Designing a minibinder against a DUF7079 protein

The target is a DUF7079 domain-containing protein from Paraburkholderia, and the sequence here may be just one domain of it.

Target sequence: MLKPDEVERRLPVWVALSELFLDTEFDEIACRYVAERLRCSGFGLQELEDILRDEVAPAFLPNLLVAGEWSGWSPEAVRDIVLGHLDKQSARARLPVILRREWRQRTMEPVARDWEKVKATLISSASS

Starting binder, 92 residues: SGEAARILERAYEKFKNFEGSNKELLRRMKEALDRELAKNPELSDEQREIIRSLLEVAVEENKIEDSQQTRKEIFFMVLFGISVLKDLEARQ

Modelled complex:
């Protein structure tokens, strides 16, 4: 269970990454905005990808795939949704190996293209 | 096209508009899946394990909240199971 100060540190990252799960097009303006918020987070690129894969995507994918109509979440809603997911992680660790492996691969698929755009933006803005 | 994936598909269609509590939804869905497994002795042990495990670990019974978020998570796990079963069948 994350300590309150770690939740506070991660919350801006969770909010920024949740934008990938909106039922709207992820255009270049949105991409640069998300990338800038992530650049200011203090997390490295691999840490950001791990947060997306393990904390944000599993938490928001049900809302995208089952409900399919969300236009955005308040920071308070993002916090509650992500913490709710993390509270359930011990149950998911009991899934058969095949399901746990497929879980990690499939949670990123709906947003993989947009996430690659964000990563490219982060990398290109780091030079000169 | 596989019978294992169709078992989950029928459960999804039967319960997607269920108006009772999440606890009652899980109970009824588990009962329906158990009956389907009993009627299909040809399913592999792996297919049976997948079908049984999805609802047992999707939401722990002692932590079932009667919320729309939890309802979405239950159905997401069923859709996830359908996708995995179809991929396993195609690989064989």
């Amino acid at each position: 269970m994350l300590k309150p100060d770690e939740v506070e540190r991660r919350l801006p990252v969770w909010v920024a990454l949740s934008e990938l799960f909106l039922d709207t097009e992820f255009d270049e303006i949105a991409c640069r905005y998300v990338a800038e918020r992530l650049r200011c987070s203090g997390f490295g690129l691999q840490e950001l990808e791990d947060i997306l894969r393990d904390e944000v995507a599993p938490a928001f994918l049900p809302n995208l795939l089952v409900a399919g109509e969300w236009s955005g979440w308040s920071p308070e809603a993002v916090r509650d949704i992500v913490l709710g997911h993390l509270d359930k992680q011990s149950a998911r660790a009991r899934l058969p190996v095949i399901l746990r492996r497929e879980w990690r691969q499939r949670t990123m698929e709906p947003v993989a293209r947009d996430w690659e755009k964000v990563k490219a933006t982060l990398i290109s803005s780091a030079s000169s | 096209s596989g019978e294992a994936a169709r078992i989950l598909e029928r459960a999804y269609e039967k319960f997607k508009n269920f108006e009772g509590s999440n606890k009652e939804l899980l109970r009824r869905m588990k009962e329906a899946l158990d009956r389907e497994l009993a009627k299909n002795p040809e399913l592999s042990d792996e297919q049976r394990e997948i079908i049984r495990s999805l609802l047992e670990v999707a939401v722990e019974e002692n932590k079932i909240e009667d919320s729309q978020q939890t309802r979405k998570e239950i159905f997401f796990m069923v859709l996830f199971g359908i996708s995995v079963l179809k991929d396993l069948e195609a690989r064989q």

The site is mostly helical. It includes a largely nonpolar patch at L61, P62, L65 and V66, a charged stretch from D87 to R94, and a hydrophobic run of L95, P96, I98 and L99 leading to E102, W103 and R106. The binder faces it with helices 3 and 4.

All structures here are modeled, so every effect on binding is a prediction rather than a measurement. Edits always refer to binder residues, and each variant is compared with the parent sequence, the best design up to that point.

What happens with F76N and S83H in helix 4? Prediction: affinity is much lower, and the parent sequence stays. Binder F76 lies against target L61, P62, L65 and W103, whereas the small, polar asparagine reaches only P62 and V66. Binder H83 touches target L65 but gives up serine's hydrogen bond to target R106. Stripping a ring from a nonpolar patch is plausibly costly, though the two edits cannot be separated.

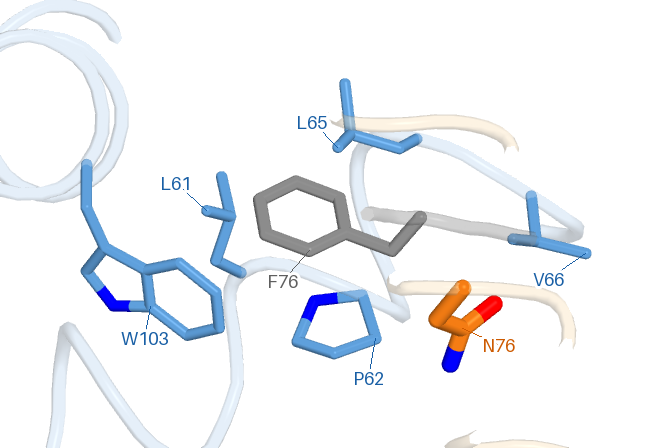
F76N near target L61, P62, L65, V66 and W103, with the old side chain gray, the new one orange and target residues blue. In every panel, a dashed line is a polar contact in that particular model; some don't hold up in repeat predictions, and the text doesn't count them.

How does the binder fare with I50Y in helix 3 and V84W in helix 4? Prediction: the pair is computed to be strongly unfavorable and is dropped. Binder I50 rests against target I98 and L99, and binder V84 against target L99, E102 and R106. The variant has no reliable modeled placement, so crowding around L99 by the larger rings is only a guess.

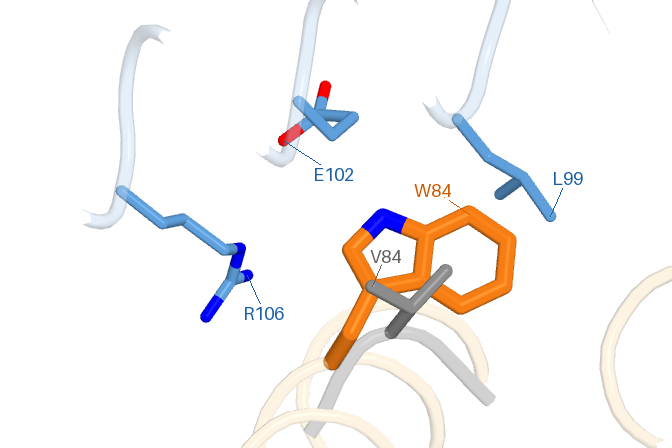
V84W with target L99, E102 and R106.

What about Q69W, F75G, F76M and M77F, all in helix 4? Prediction: affinity decreases, so none is kept. Binder W69 meets target K88 in place of glutamine's hydrogen bond to target N63, and binder G75 has no side chain to cover target V66. Binder M76 loses target L65, while binder F77 adds target L95 to its contact with W103. The losses seem to outweigh the gains.

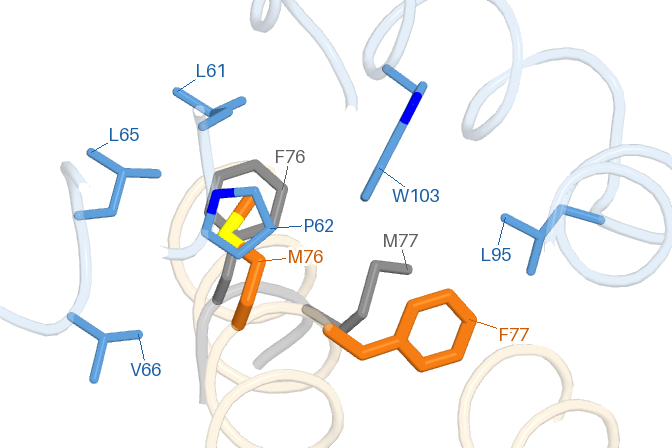
F76M and M77F among target L61, P62, L65, V66, L95 and W103.

What follows from L54Y in helix 3 with E73T in helix 4? Prediction: affinity falls sharply, and the parent sequence stands. Binder L54 only grazes target L99, and tyrosine finds no lasting contact. Binder E73 lies against target P62 and forms a salt bridge with target K88; the short, neutral threonine does neither. Binder Q69 also lets go of target N63 and I81, suggesting a wider disturbance.

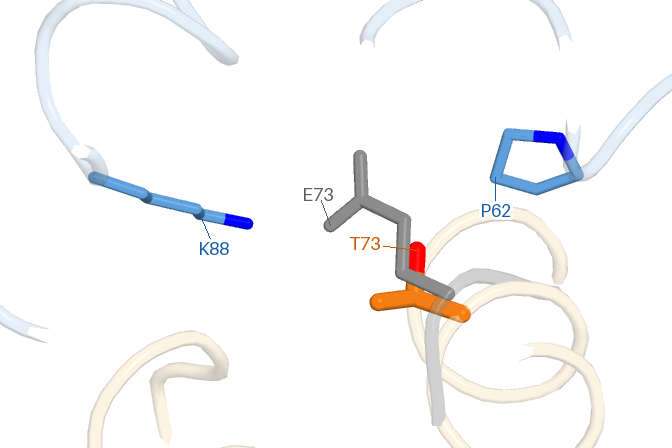
E73T with target P62 and K88.

Where do E46D, E60D, K63D and D87T leave the design? Prediction: affinity is essentially unchanged, and the edits are not adopted. The three helix 3 aspartates make no persistent contact, giving up a light touch on target I98, contact with target A91 and a salt bridge to target D87. In helix 4, binder T87 replaces a salt bridge to target R106 with a hydrogen bond and removes a negative charge near target E102. These interactions may matter little, or the effects may cancel.

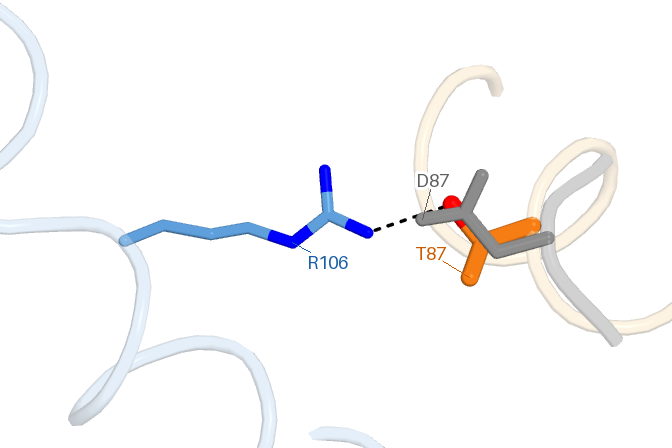
D87T beside target R106.

What do I50W, V57W, Q69Y and D87Y do together? Prediction: affinity is far lower, and all are set aside. In the parent sequence, binder I50 and V57 meet target I98, L99, A91 and L95, while binder Q69 and D87 make polar links to target N63 and R106. With aromatics at all four positions, no dependable binding arrangement emerges. Excess bulk is a reasonable suspicion, but no single edit can be blamed.

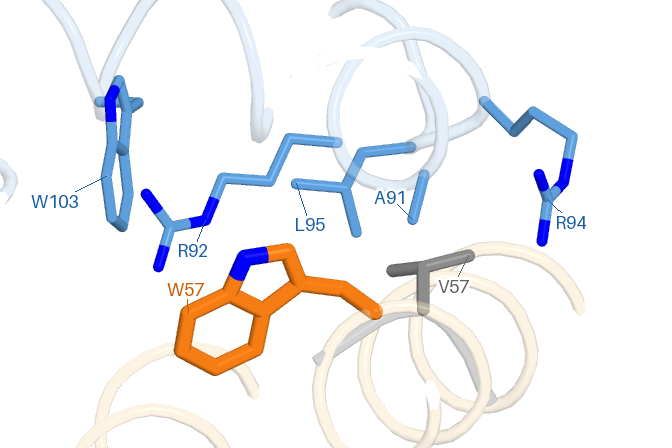
V57W, with the variant laid onto the earlier design's pose, near target A91, R92, R94, L95 and W103.

How do E73Q, S83K, D87S and L88S in helix 4 compare? Prediction: the set is computed to be highly unfavorable and is discarded. Binder Q73 keeps target P62 but lacks the charge for a salt bridge to target K88. Binder K83 brings a positive charge next to target R106 just as D87S removes the acid that paired with it, and binder S88 hardly reaches target I98. Poorer charge matching is a likely contributor.

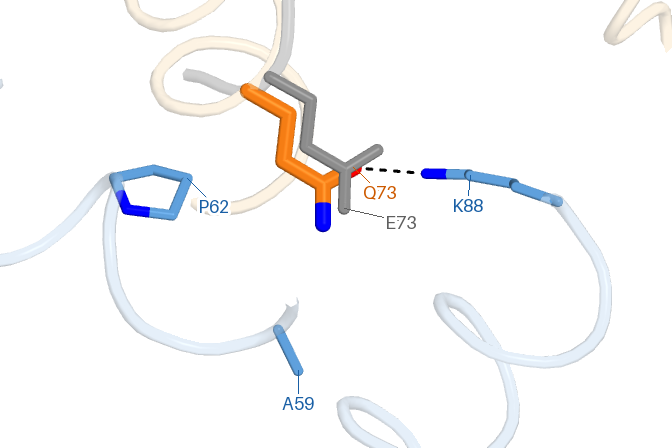
E73Q with target A59, P62 and K88.

What comes of F76H and L79R in helix 4? Prediction: affinity is higher, and this variant becomes the parent sequence. Histidine keeps a flat ring against target L61, P62, L65 and W103, which neither asparagine nor methionine fully covered. Binder L79 brushed target V66, and arginine brushes target L65 instead. Over in helix 3, binder E60 gains target R94, and binder E61 gains target K88 and R92. The benefit may lie in this resettling, and neither edit can claim it alone.

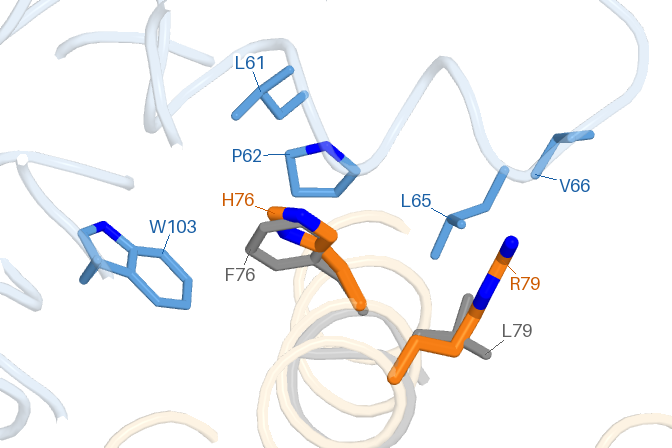
F76H and L79R with target L61, P62, L65, V66 and W103.

What is the effect of E60W in helix 3 and R91I in helix 4? Prediction: affinity decreases, and neither is carried forward. Binder E60 now has a salt bridge to target R94, whereas tryptophan holds no stable contact. Binder R91 skims target E102, and isoleucine loses even that. Binder E61 also parts from target R92, so the cost may come from weaker pairing with these arginines.

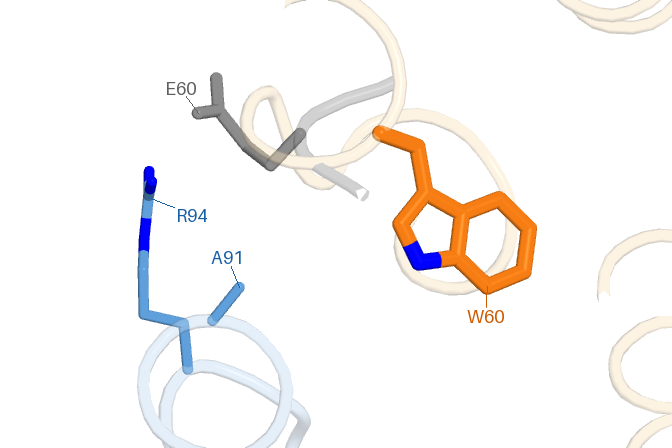
E60W near target A91 and R94.

And E61M alone, in helix 3? Prediction: affinity increases, making this the new parent sequence. Glutamate touches target K88 and forms a salt bridge with target R92, while methionine keeps only K88. However, binder V57 gains target R94, binder T70 gains target K88, and binder M77 gains target L95. A flexible nonpolar chain may suit the hydrocarbon stem of the lysine and let the helices settle better, repaying the lost salt bridge.

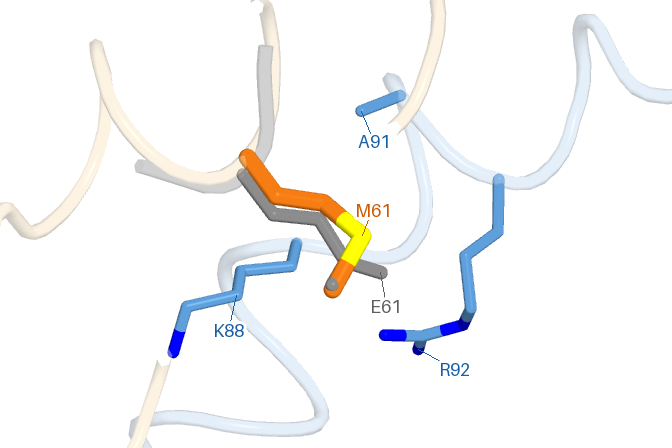
E61M with target K88, A91 and R92.

What results from E60D in helix 3 and R79K in helix 4? Prediction: affinity is about level, so the parent sequence is retained. Binder D60 preserves the salt bridge to target R94, and binder K79 touches target L65 more lightly than arginine does. Both edits conserve charge, which may be why they are tolerated.

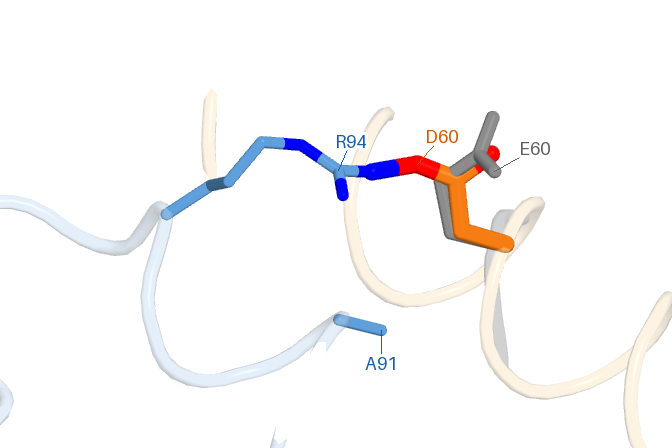
E60D near target A91 and R94.

What of I50K in helix 3 with K72L, M77L and S83D in helix 4? Prediction: the combination is computed to be favorable, and all four edits enter the parent sequence. Binder K72 touches target P62 and hydrogen-bonds to N63; leucine gives up that bond but lies across target P62, N63, V66 and A67, a good chemical match for this mostly nonpolar patch. Binder K50 still meets target L99, and binder L77 keeps target W103 but loses L95. Binder D83 only skims target R106, where serine made a hydrogen bond. Leucine 72 is an appealing explanation, but it is not tested alone.

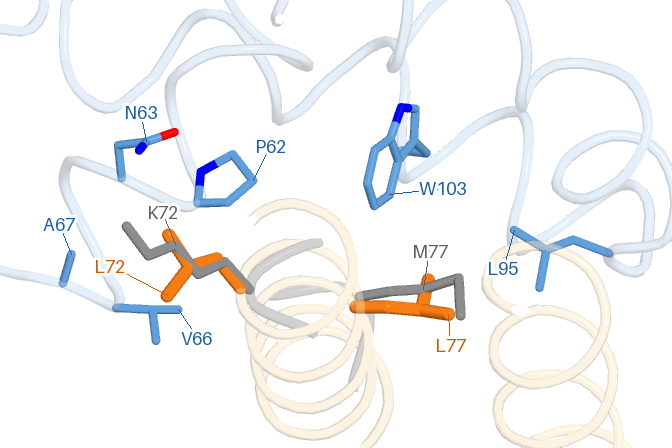
K72L and M77L with target P62, N63, V66, A67, L95 and W103.

What does F80V do in helix 4? Prediction: affinity is lower, so phenylalanine stays. Its ring spans target L99, E102, W103 and R106, and the smaller valine misses L99. Salt bridges from binder E56 to target R94 and contact between binder E65 and target K88 also vanish. Binder D83 gains a salt bridge to target R106, but this apparently cannot replace the ring's coverage.

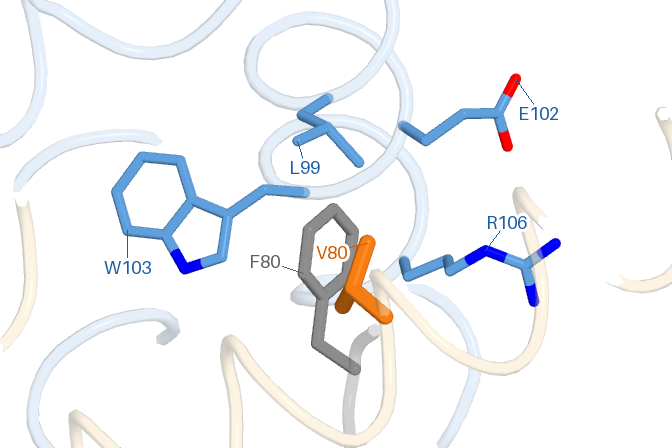
F80V with target L99, E102, W103 and R106.

How do K50E, I64V, T70I and E73D turn out? Prediction: affinity drops steeply, and the parent sequence is unchanged. In helix 3, binder E50 still meets target L99, and binder V64 still meets target D87 and K88. In helix 4, binder I70 cannot make threonine's hydrogen bond to target K88. The shorter binder D73 retains the salt bridge to that lysine but no longer nestles against it or target P62. A looser hold around K88 may contribute, though the contacts do not fully explain so large a decline.

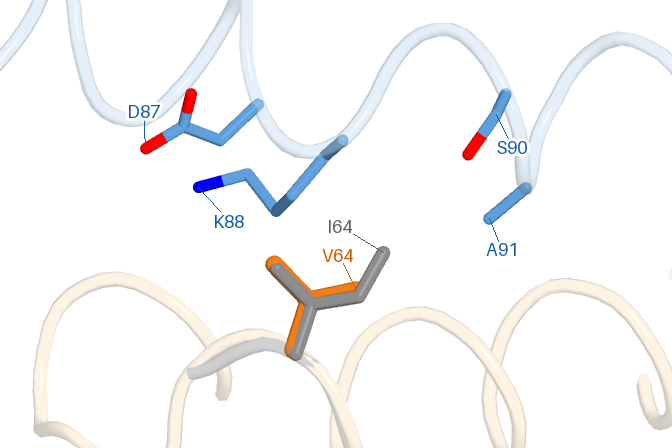
I64V with target D87, K88, S90 and A91.

What about F75W in helix 4? Prediction: the edit is computed to be roughly neutral and is not kept. Either ring rests against target V66, and the larger one finds no further partner, so its extra surface seems to go unused.

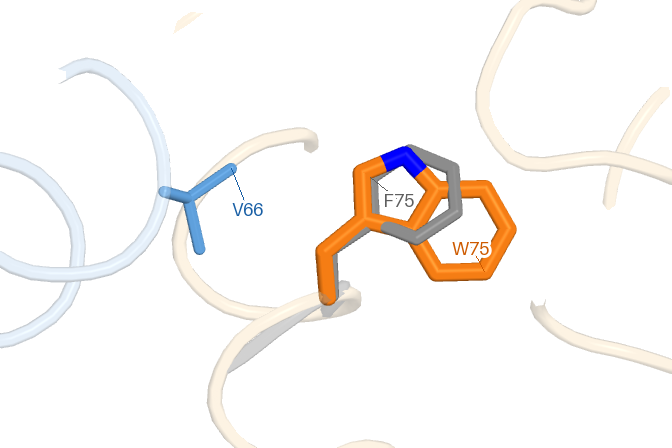
F75W beside target V66.

What happens with L54W in helix 3? Prediction: affinity decreases, and leucine remains. Both side chains touch target L99, but with tryptophan, binder K50 loses target L99, binder S53 loses target P96, and binder E56 loses contact with target R94. The bulky ring may push this part of the helix away, consistent with the earlier variant containing L54Y.

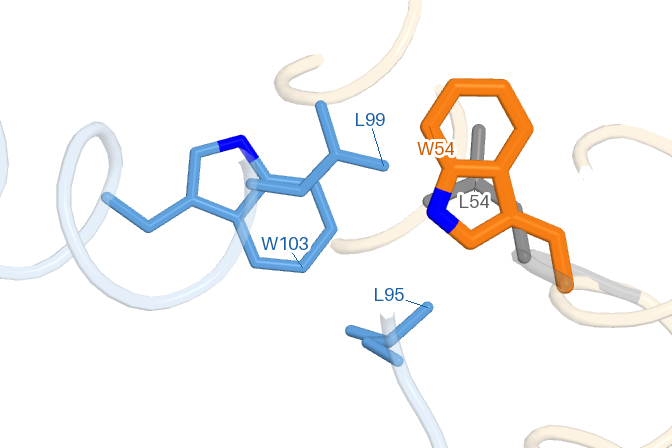
L54W with target L95, L99 and W103.

The best design overall carries I50K, E61M, K72L, F76H, M77L, L79R and S83D. Its modeled interface is confident, and its predicted affinity is much higher than that of the starting binder.

Final sequence: SGEAARILERAYEKFKNFEGSNKELLRRMKEALDRELAKNPELSDEQREKIRSLLEVAVEMNKIEDSQQTRLEIFHLVRFGIDVLKDLEARQ

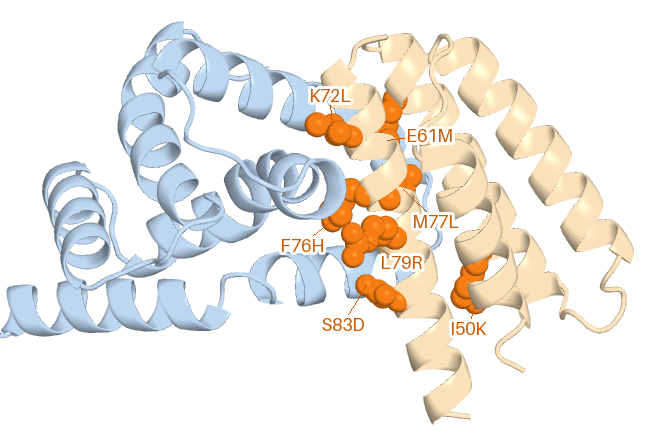
The whole final complex, with the target pale blue, the binder pale orange and side chains that differ from the start as orange spheres.

What, then, does this target want? Along binder helix 4, the predictions favor leucine at 72 and rings at 75 and 76 over the target's L61 to A67 patch. They favor phenylalanine at 80, with compact nonpolar residues at 54, 77 and 84, around target L99 and W103. Target K88 is best surrounded by binder M61, I64, E65, T70 and E73, which combine nonpolar contact, a hydrogen bond and negative charge. Binder acids at 56 and 87 pair with target R94 and R106. The support is firmest for positions 54, 61 and 80, where single edits show a difference.

The predictions argue against shrinking binder F80 or enlarging L54. More tentatively, because those edits come in groups, they disfavor large aromatics at binder positions 50, 57 and 84, removing the ring at 76, replacing E73, and putting lysine at 83 beside target R106.